Reading mutations in a minibinder against a chitinase

The target is a chitinase from Hyphomicrobiales, or possibly one domain of it, and the binder is a 78-residue miniprotein.

Target sequence: MAINRKSFFDYARGHLFDGSLKQAQVDGLTAILDKWEKEMPDADDRWLAYMLATAHHETGRTMQPVRETFAGSDDRAIAILERAFRTGRLPWVSRPYWRKDENGKSWLGRGLVQLTHEANYAKMADATGLDLTGKPELAMDLKTAVDILFYGMIHGSFTGRKLSDYFAGRKQAWENARRIINGEDKKMLVASYAREYYAAISYTTA

Starting binder: MSLERAAELRRRLRELLAAAGPEIVGDLDSQRVVGQFIGIVLEDGPEALAEYEEEEVPRIYEMLEEMIRELRRRRRRR

Predicted structure:
């Protein structure tokens, strides 16, 4: 009762990755599948499909944790955000959360789903036991980013909405599940990714 | 990277997005990190892009090309 990895990757390569997968994409997909099989063997496959679709959308299909702006380092992300703030490109930001605090820590957005602001890092640290307040850069570690994705989507840590609100029994709300992460922007696109990922999931016989 | 190189790469990126068209760019912009790159980094002139390492921007360009092709395919099928 393991996921058929060959079938999954063949289908995803063709339908979701334009015929090719880079090793980093394989690693990201594998990390999500591994945690699912280890921890959720009897859970609803629509949850797996929607988490995969969410990571697909939120990372620009790289399937690896990303920093906001796609910056290659914390310092570069901070510099980019600081310039944008000072030139008026971030008018909705009242507290420049990317600036290093007295302990040298920045709460810039990181991960498979963007974790931003110290309070959200602290809540996730408390919930998961991960040292995200002492080492917020751990949100760029693939295993940690997958743990955050699973916990946040299953327990509603991002918006209060969670996977069980949209997928349970006969309930199947592929489009509205976007509310787990964000409002409804591009709910049809993310739902389309999720349906493809759901079609990619099959099982081997033990 | 140099400001002159950043200006050239910015021009190429803006040409790529212009060719993709407003519907595809709207799809790209809806992803927070991609939207930040498009709506903030590219909007601020070449100085913001100059903060990137020279090899990073061609990788972002390739990623955007791949996303644009996927989004066009999906829109044609709907």
């Amino acid at each position: 009762m393991a996921i058929n990895r060959k079938s999954f990757f063949d289908y995803a390569r063709g339908h979701l990755f334009d015929g090719s997968l880079k090793q980093a994409q394989v690693d990201g997909l594998t990390a999500i599948l591994d945690k699912w099989e280890k921890e959720m063997p009897d859970a609803d496959d629509r949850w797996l499909a929607y988490m995969l679709a969410t990571a697909h959308h939120e990372t620009g299909r790289t399937m690896q944790p990303v920093r906001e702006t796609f910056a290659g380092s914390d310092d570069r992300a901070i510099a980019i955000l600081e310039r944008a703030f000072r030139t008026g490109r971030l008018p909705w930001v009242s507290r420049p959360y990317w600036r290093k605090d007295e302990n040298g820590k920045s709460w810039l957005g990181r991960g498979l789903v963007q974790l931003t602001h110290e309070a959200n890092y602290a809540k996730m640290a408390d919930a998961t036991g991960l040292d995200l307040t002492g080492k917020p850069e751990l949100a760029m570690d693939l295993k940690t980013a997958v743990d955050i994705l699973f916990y946040g989507m299953i327990h509603g840590s991002f918006t209060g909405r969670k996977l069980s609100d949209y997928f349970a029994g006969r309930k199947q709300a592929w489009e509205n599940a976007r509310r787990i992460i964000n409002g409804e922007d591009k709910k049809m696109l993310v739902a389309s990714y999720a349906r493809e990922y759901y079609a990619a999931i099959s099982y081997t016989t033990a | 990277m140099s400001l002159e190189r950043a200006a050239e790469l910015r021009r190429r990126l803006r040409e790529l997005l212009a060719a993709a068209g407003p519907e595809i760019v709207g799809d790209l912009d809806s992803q927070r990190v991609v939207g930040q790159f498009i709506g903030i980094v590219l909007e601020d002139g070449p100085e913001a892009l100059a903060e990137y390492e020279e090899e990073e921007v061609p990788r972002i360009y390739e990623m955007l090309e791949e996303m644009i092709r996927e989004l066009r395919r999906r829109r044609r099928r709907r």

The site spans helices and loops. On the target it includes the stretch from H57 to T62, a loop from E68 to G72, a helix bearing R76, I80 and R83, and a region around K186 and Y193. All structures and binding outcomes here are computational estimates, and none has been measured. Each round mutates the parent sequence, meaning the best design so far.

Round 1. Q: What does E43G, in the binder's helix 3, do to affinity? A: It is predicted to raise it. Glutamate and glycine both hydrogen-bond to target R89 through the backbone, so the side chain appears dispensable. Elsewhere, binder E66 gains a salt bridge to target R61, while binder D44 loses one to R89. Glycine may let the end of the helix settle more comfortably, though the contacts do not establish this. G43 is carried forward.

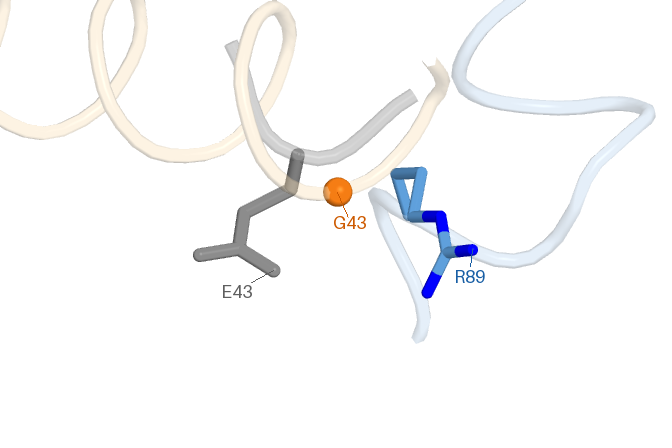
E43G beside target R89, with the old side chain gray, the new one orange and target residues blue. Here and below, any dashes link polar atoms that lie close in one sampled model; a bond that most other predictions lack is treated as absent in the text.

Round 2. Q: Do V33R in helix 3 and E53D in a loop make a better binder than the parent sequence? A: Yes, the prediction is better. Valine rests against target E68, F70 and Q114. Arginine keeps those contacts and adds a salt bridge to E68 and hydrogen bonds to Q114 and T116. D53 preserves the glutamate's salt bridge to target R76. Arginine's reach into a polar, acidic patch is the likelier cause, but neither mutation is tested alone. Both are kept.

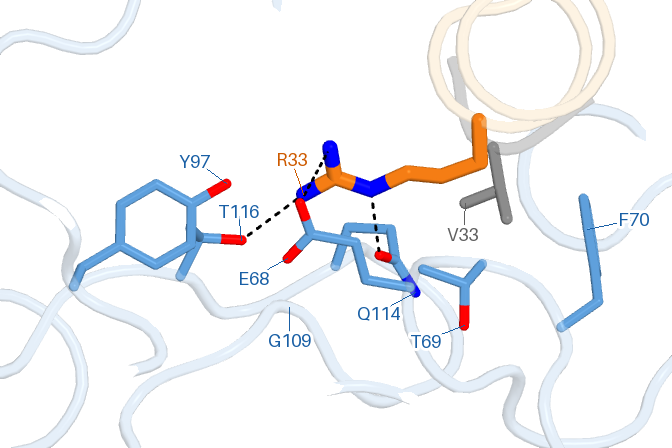
V33R among target residues including E68, F70, Q114 and T116.

Round 3. Q: Should Q31E, in the loop before helix 3, be considered a downgrade? A: Yes, a large predicted downgrade. Glutamine hydrogen-bonds to the backbone of target H57. Glutamate still touches H57, but loses that bond and brings a negative charge close to target E58. An amide can donate a hydrogen bond and a carboxylate cannot, which probably matters here. The parent sequence stays.

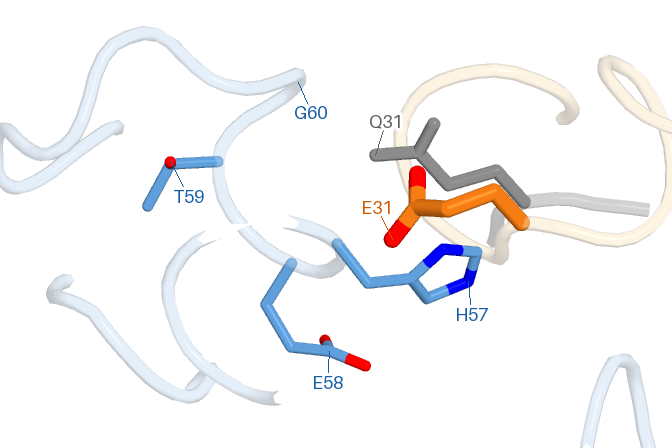
Q31E near target H57, E58, T59 and G60.

Round 4. Q: Is Q31E together with E66D, in helix 5, neutral for binding? A: No, the pair is predicted to be very detrimental. D66 retains the glutamate's salt bridge to target K22 and its contacts with R61. E31 again lacks the bond to the H57 backbone, and binder R33 loses its salt bridge to target E68. Given round 3, Q31E is the main suspect. Neither is kept.

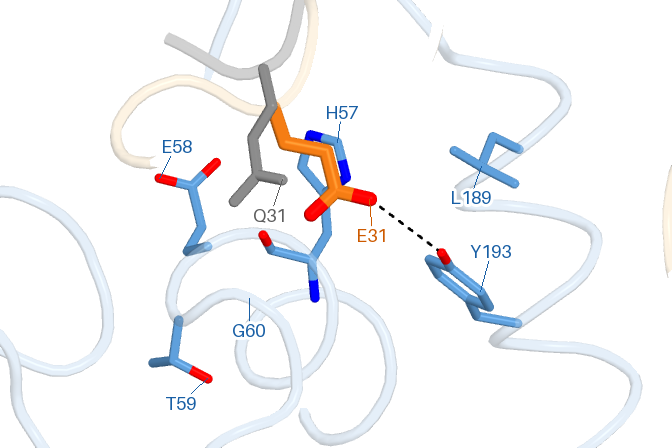
Q31E with target H57 to G60, L189 and Y193.

Round 5. Q: How does D27E, in helix 2, affect affinity? A: It leaves predicted affinity about the same. Either acid forms a salt bridge with target K186, whose long, flexible side chain can presumably accommodate both lengths. The parent sequence keeps D27.

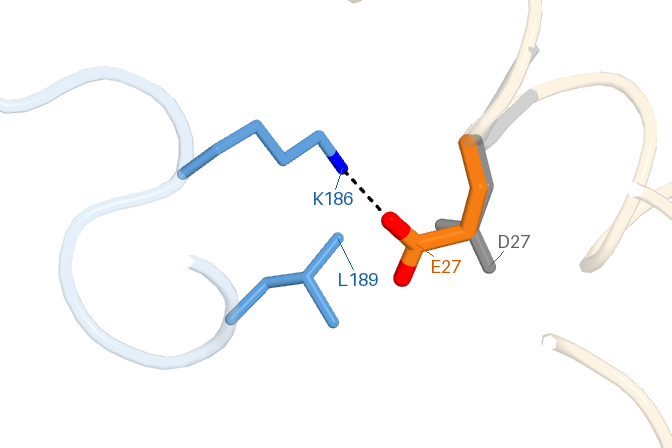
D27E beside target K186 and L189.

Round 6. Q: Does G43E, which restores the starting residue, give a better binder? A: No, it is predicted to be much poorer. Glycine makes a backbone hydrogen bond to target R89, whereas the glutamate variant cannot be placed reliably on the target, so its contacts are unknown. The direction agrees with round 1: a nearby arginine does not guarantee that an acid will help. G43 stays.

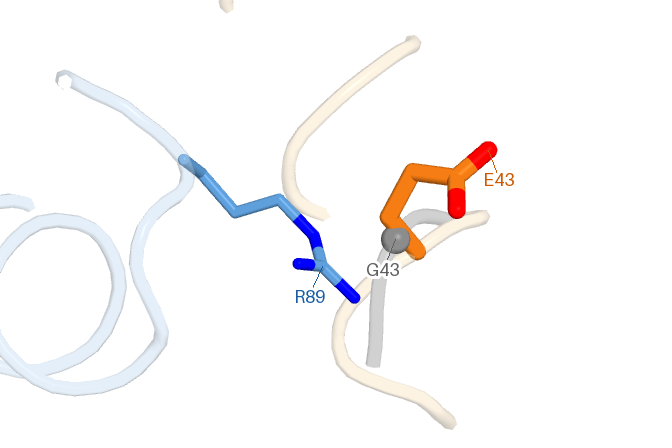
G43E beside target R89.

Round 7. Q: Is combining D27E with E66D a step down from the parent sequence? A: No, it is essentially a lateral move in predicted binding. The binder's salt bridges to target K186 and K22 survive, although D66 loses the backbone hydrogen bond to target R61. Both positions seem to tolerate either acid, which further implicates Q31E in round 4. The pair is not adopted.

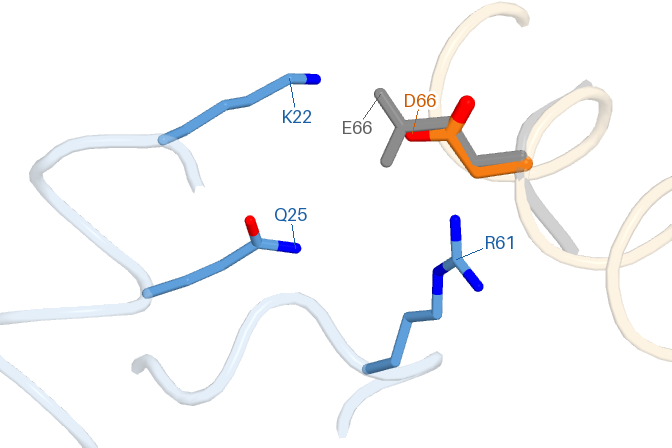
E66D near target K22, Q25 and R61.

Round 8. Q: Is E47Q, in helix 4, a neutral change? A: No, it sharply weakens predicted binding. Glutamate lies against target R83, and glutamine keeps that contact and even adds a hydrogen bond. Farther away, binder R33 loses its bond to target T116. The local contacts do not explain the drop, but removing a negative charge beside an arginine may cost longer-range attraction. E47 stays.

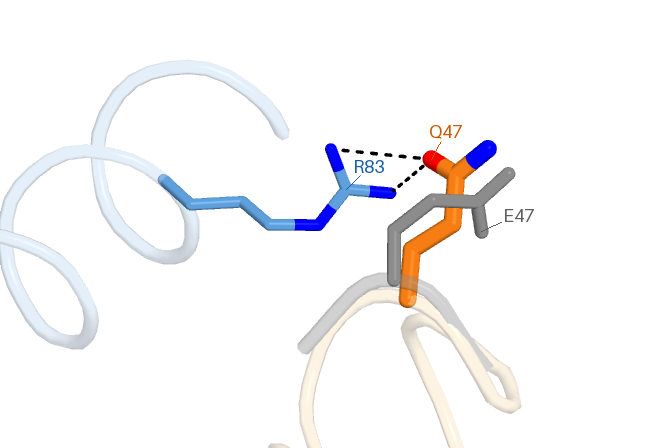
E47Q beside target R83.

Round 9. Q: What happens to affinity with I40H in helix 3 and I60A in helix 5? A: It is predicted to fall steeply. In the parent sequence, I40 nestles against target I80 and A84, and I60 against target F70. The variant yields no trustworthy bound arrangement. Histidine is more polar and alanine much smaller, so either could spoil a hydrophobic contact, and their effects cannot be separated. Both isoleucines remain.

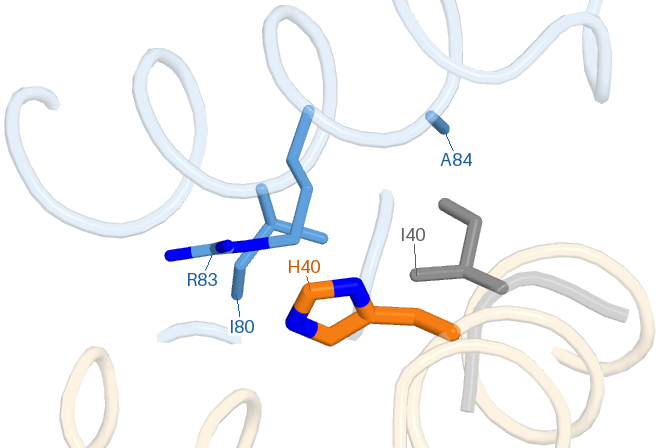
I40H near target I80, R83 and A84.

Round 10. Q: Does E47L bind better than the parent sequence? A: No, the predicted binding is much poorer. Leucine leans on target R83 as glutamate does, and the R33 bond to target T116 again disappears. A polar and a nonpolar replacement have now both fared badly, suggesting that the charge they remove matters more than mere contact. E47 is retained.

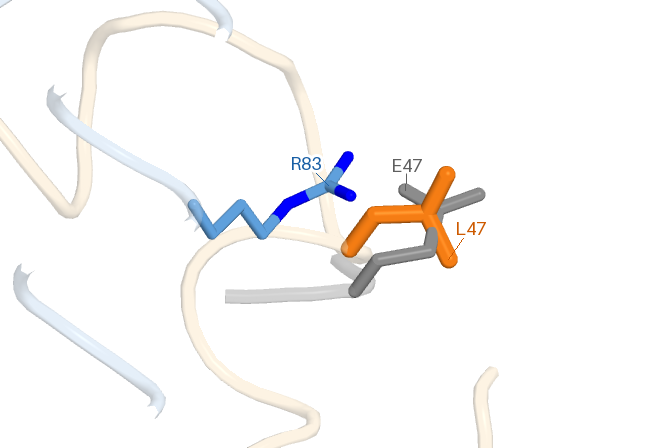
E47L beside target R83.

Round 11. Q: Does M63K, in helix 5, count as a downgrade? A: Yes, and a large one in the prediction. Methionine fits against target G60, T62 and F70, while with lysine the binder's position becomes uncertain. Both side chains are long and flexible, but lysine's charged tip is plausibly costly to bury against an aromatic ring. M63 stays.

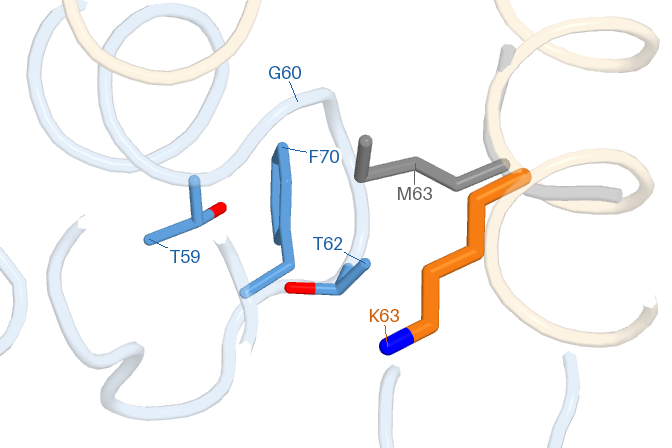
M63K among target T59, G60, T62 and F70.

Round 12. Q: Are D27E, V34I in helix 3 and E56D in helix 5 neutral when made together? A: No, they are predicted to be beneficial. E27 keeps the salt bridge to target K186, and I34, like valine, touches target F70. D56 holds the hydrogen bond to the backbone of target G72 but gives up contact with A71. The larger isoleucine might fill the space beside F70 better, though the contacts show no clear cause. D27E alone made little difference, and the other two are not isolated. All three enter the parent sequence.

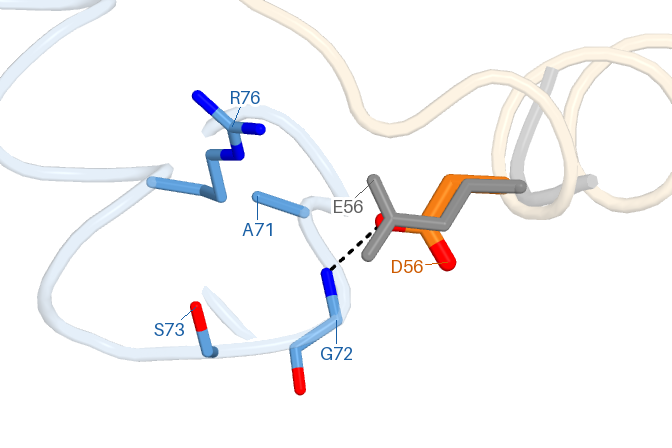
E56D near target A71, G72, S73 and R76.

Round 13. Q: What does Q31E with E70D, in helix 5, do to affinity? A: It greatly lowers predicted affinity. E31 hydrogen-bonds to target H57, but loses glutamine's bonds to the backbone of H57 and E58, and sits near the negative charges of target E58 and D185. D70 trades a salt bridge to target R61 for a hydrogen bond to Y193. Q31E fits the earlier pattern, though E70D may contribute. Neither is kept.

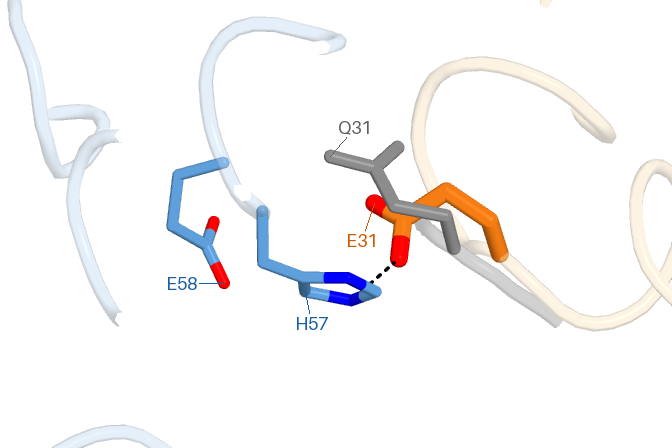
Q31E beside target H57 and E58.

Round 14. Q: Do E27Y in helix 2, with E62Q and R74D in helix 5, make a better binder? A: No, a far poorer one is predicted. Y27 exchanges the salt bridge to target K186 for contacts with L189 and Y193. Q62 loses the salt bridge to target K22 and finds no lasting partner. R74 hydrogen-bonds to target S192 and rests on Y193, whereas D74 does neither and approaches the like-charged target D18. Each change plausibly worsens the charge match, so none can be singled out. All are dropped.

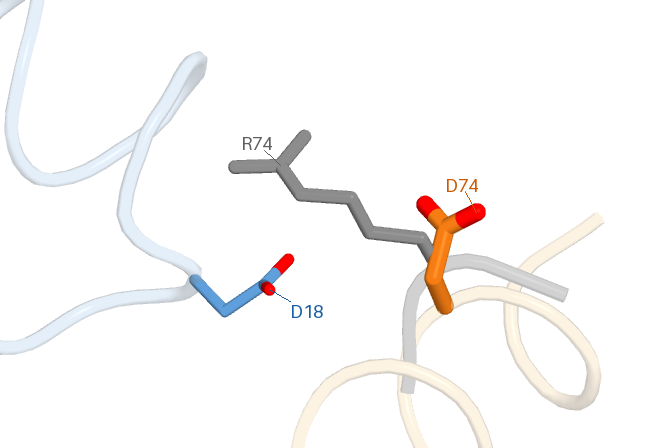
R74D near target D18, with the old binder laid onto the new pose.

Round 15. Q: Should R33P with E66S be considered a downgrade? A: Yes, a severe predicted downgrade. Proline still touches target E68 and F70, but loses arginine's salt bridge and its hydrogen bonds to Q114 and T116. It may also distort helix 3. S66 hydrogen-bonds to target R61 but gives up the salt bridge to K22. Either mutation could be responsible, and the parent sequence stands.

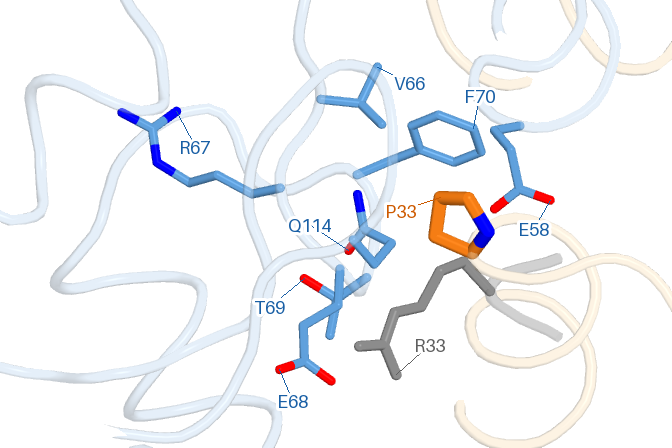
R33P among target residues including V66, E68, F70 and Q114.

The best design overall comes from round 12 and carries D27E, V33R, V34I, E43G, E53D and E56D. It is predicted to bind far better than the starting binder, with a confidently modelled interface.

Final binder: MSLERAAELRRRLRELLAAAGPEIVGELDSQRRIGQFIGIVLGDGPEALAEYDEEDVPRIYEMLEEMIRELRRRRRRR

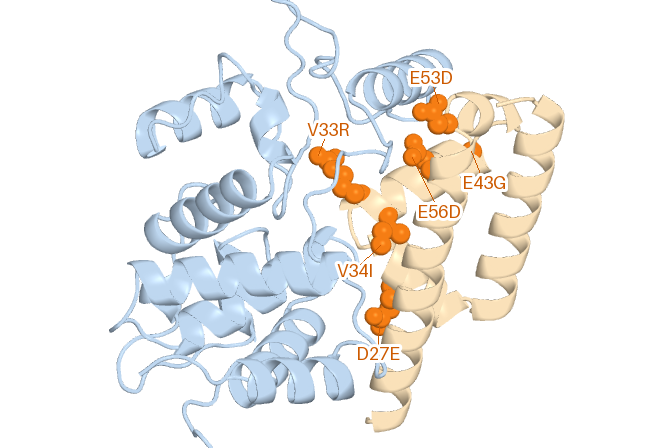
The final complex, with the target pale blue, the binder pale orange and side chains that differ from the start shown as orange spheres.

What does this target want? The predictions favor a hydrophobic center, with binder I34, F37, I60 and M63 around target F70, and binder I40 against target I80 and A84. Around it, they favor glutamine at 31 for the backbone of target H57 and E58, arginine at 33 for target E68, Q114 and T116, glycine at 43, and glutamate at 47 beside target R83. The best design also places acids at 27, 53, 62, 66 and 70 opposite the target's lysines and arginines, and R74 against target S192 and Y193. Either acid seems acceptable at 27 and 66.

The predictions argue against glutamate at 31 or 43, uncharged replacements at 47 and lysine at 63, each tested alone. With less certainty, because the mutations came in groups, they also disfavor thinning the hydrophobic center, breaking the surrounding salt bridges, proline at 33 and an acid at 74.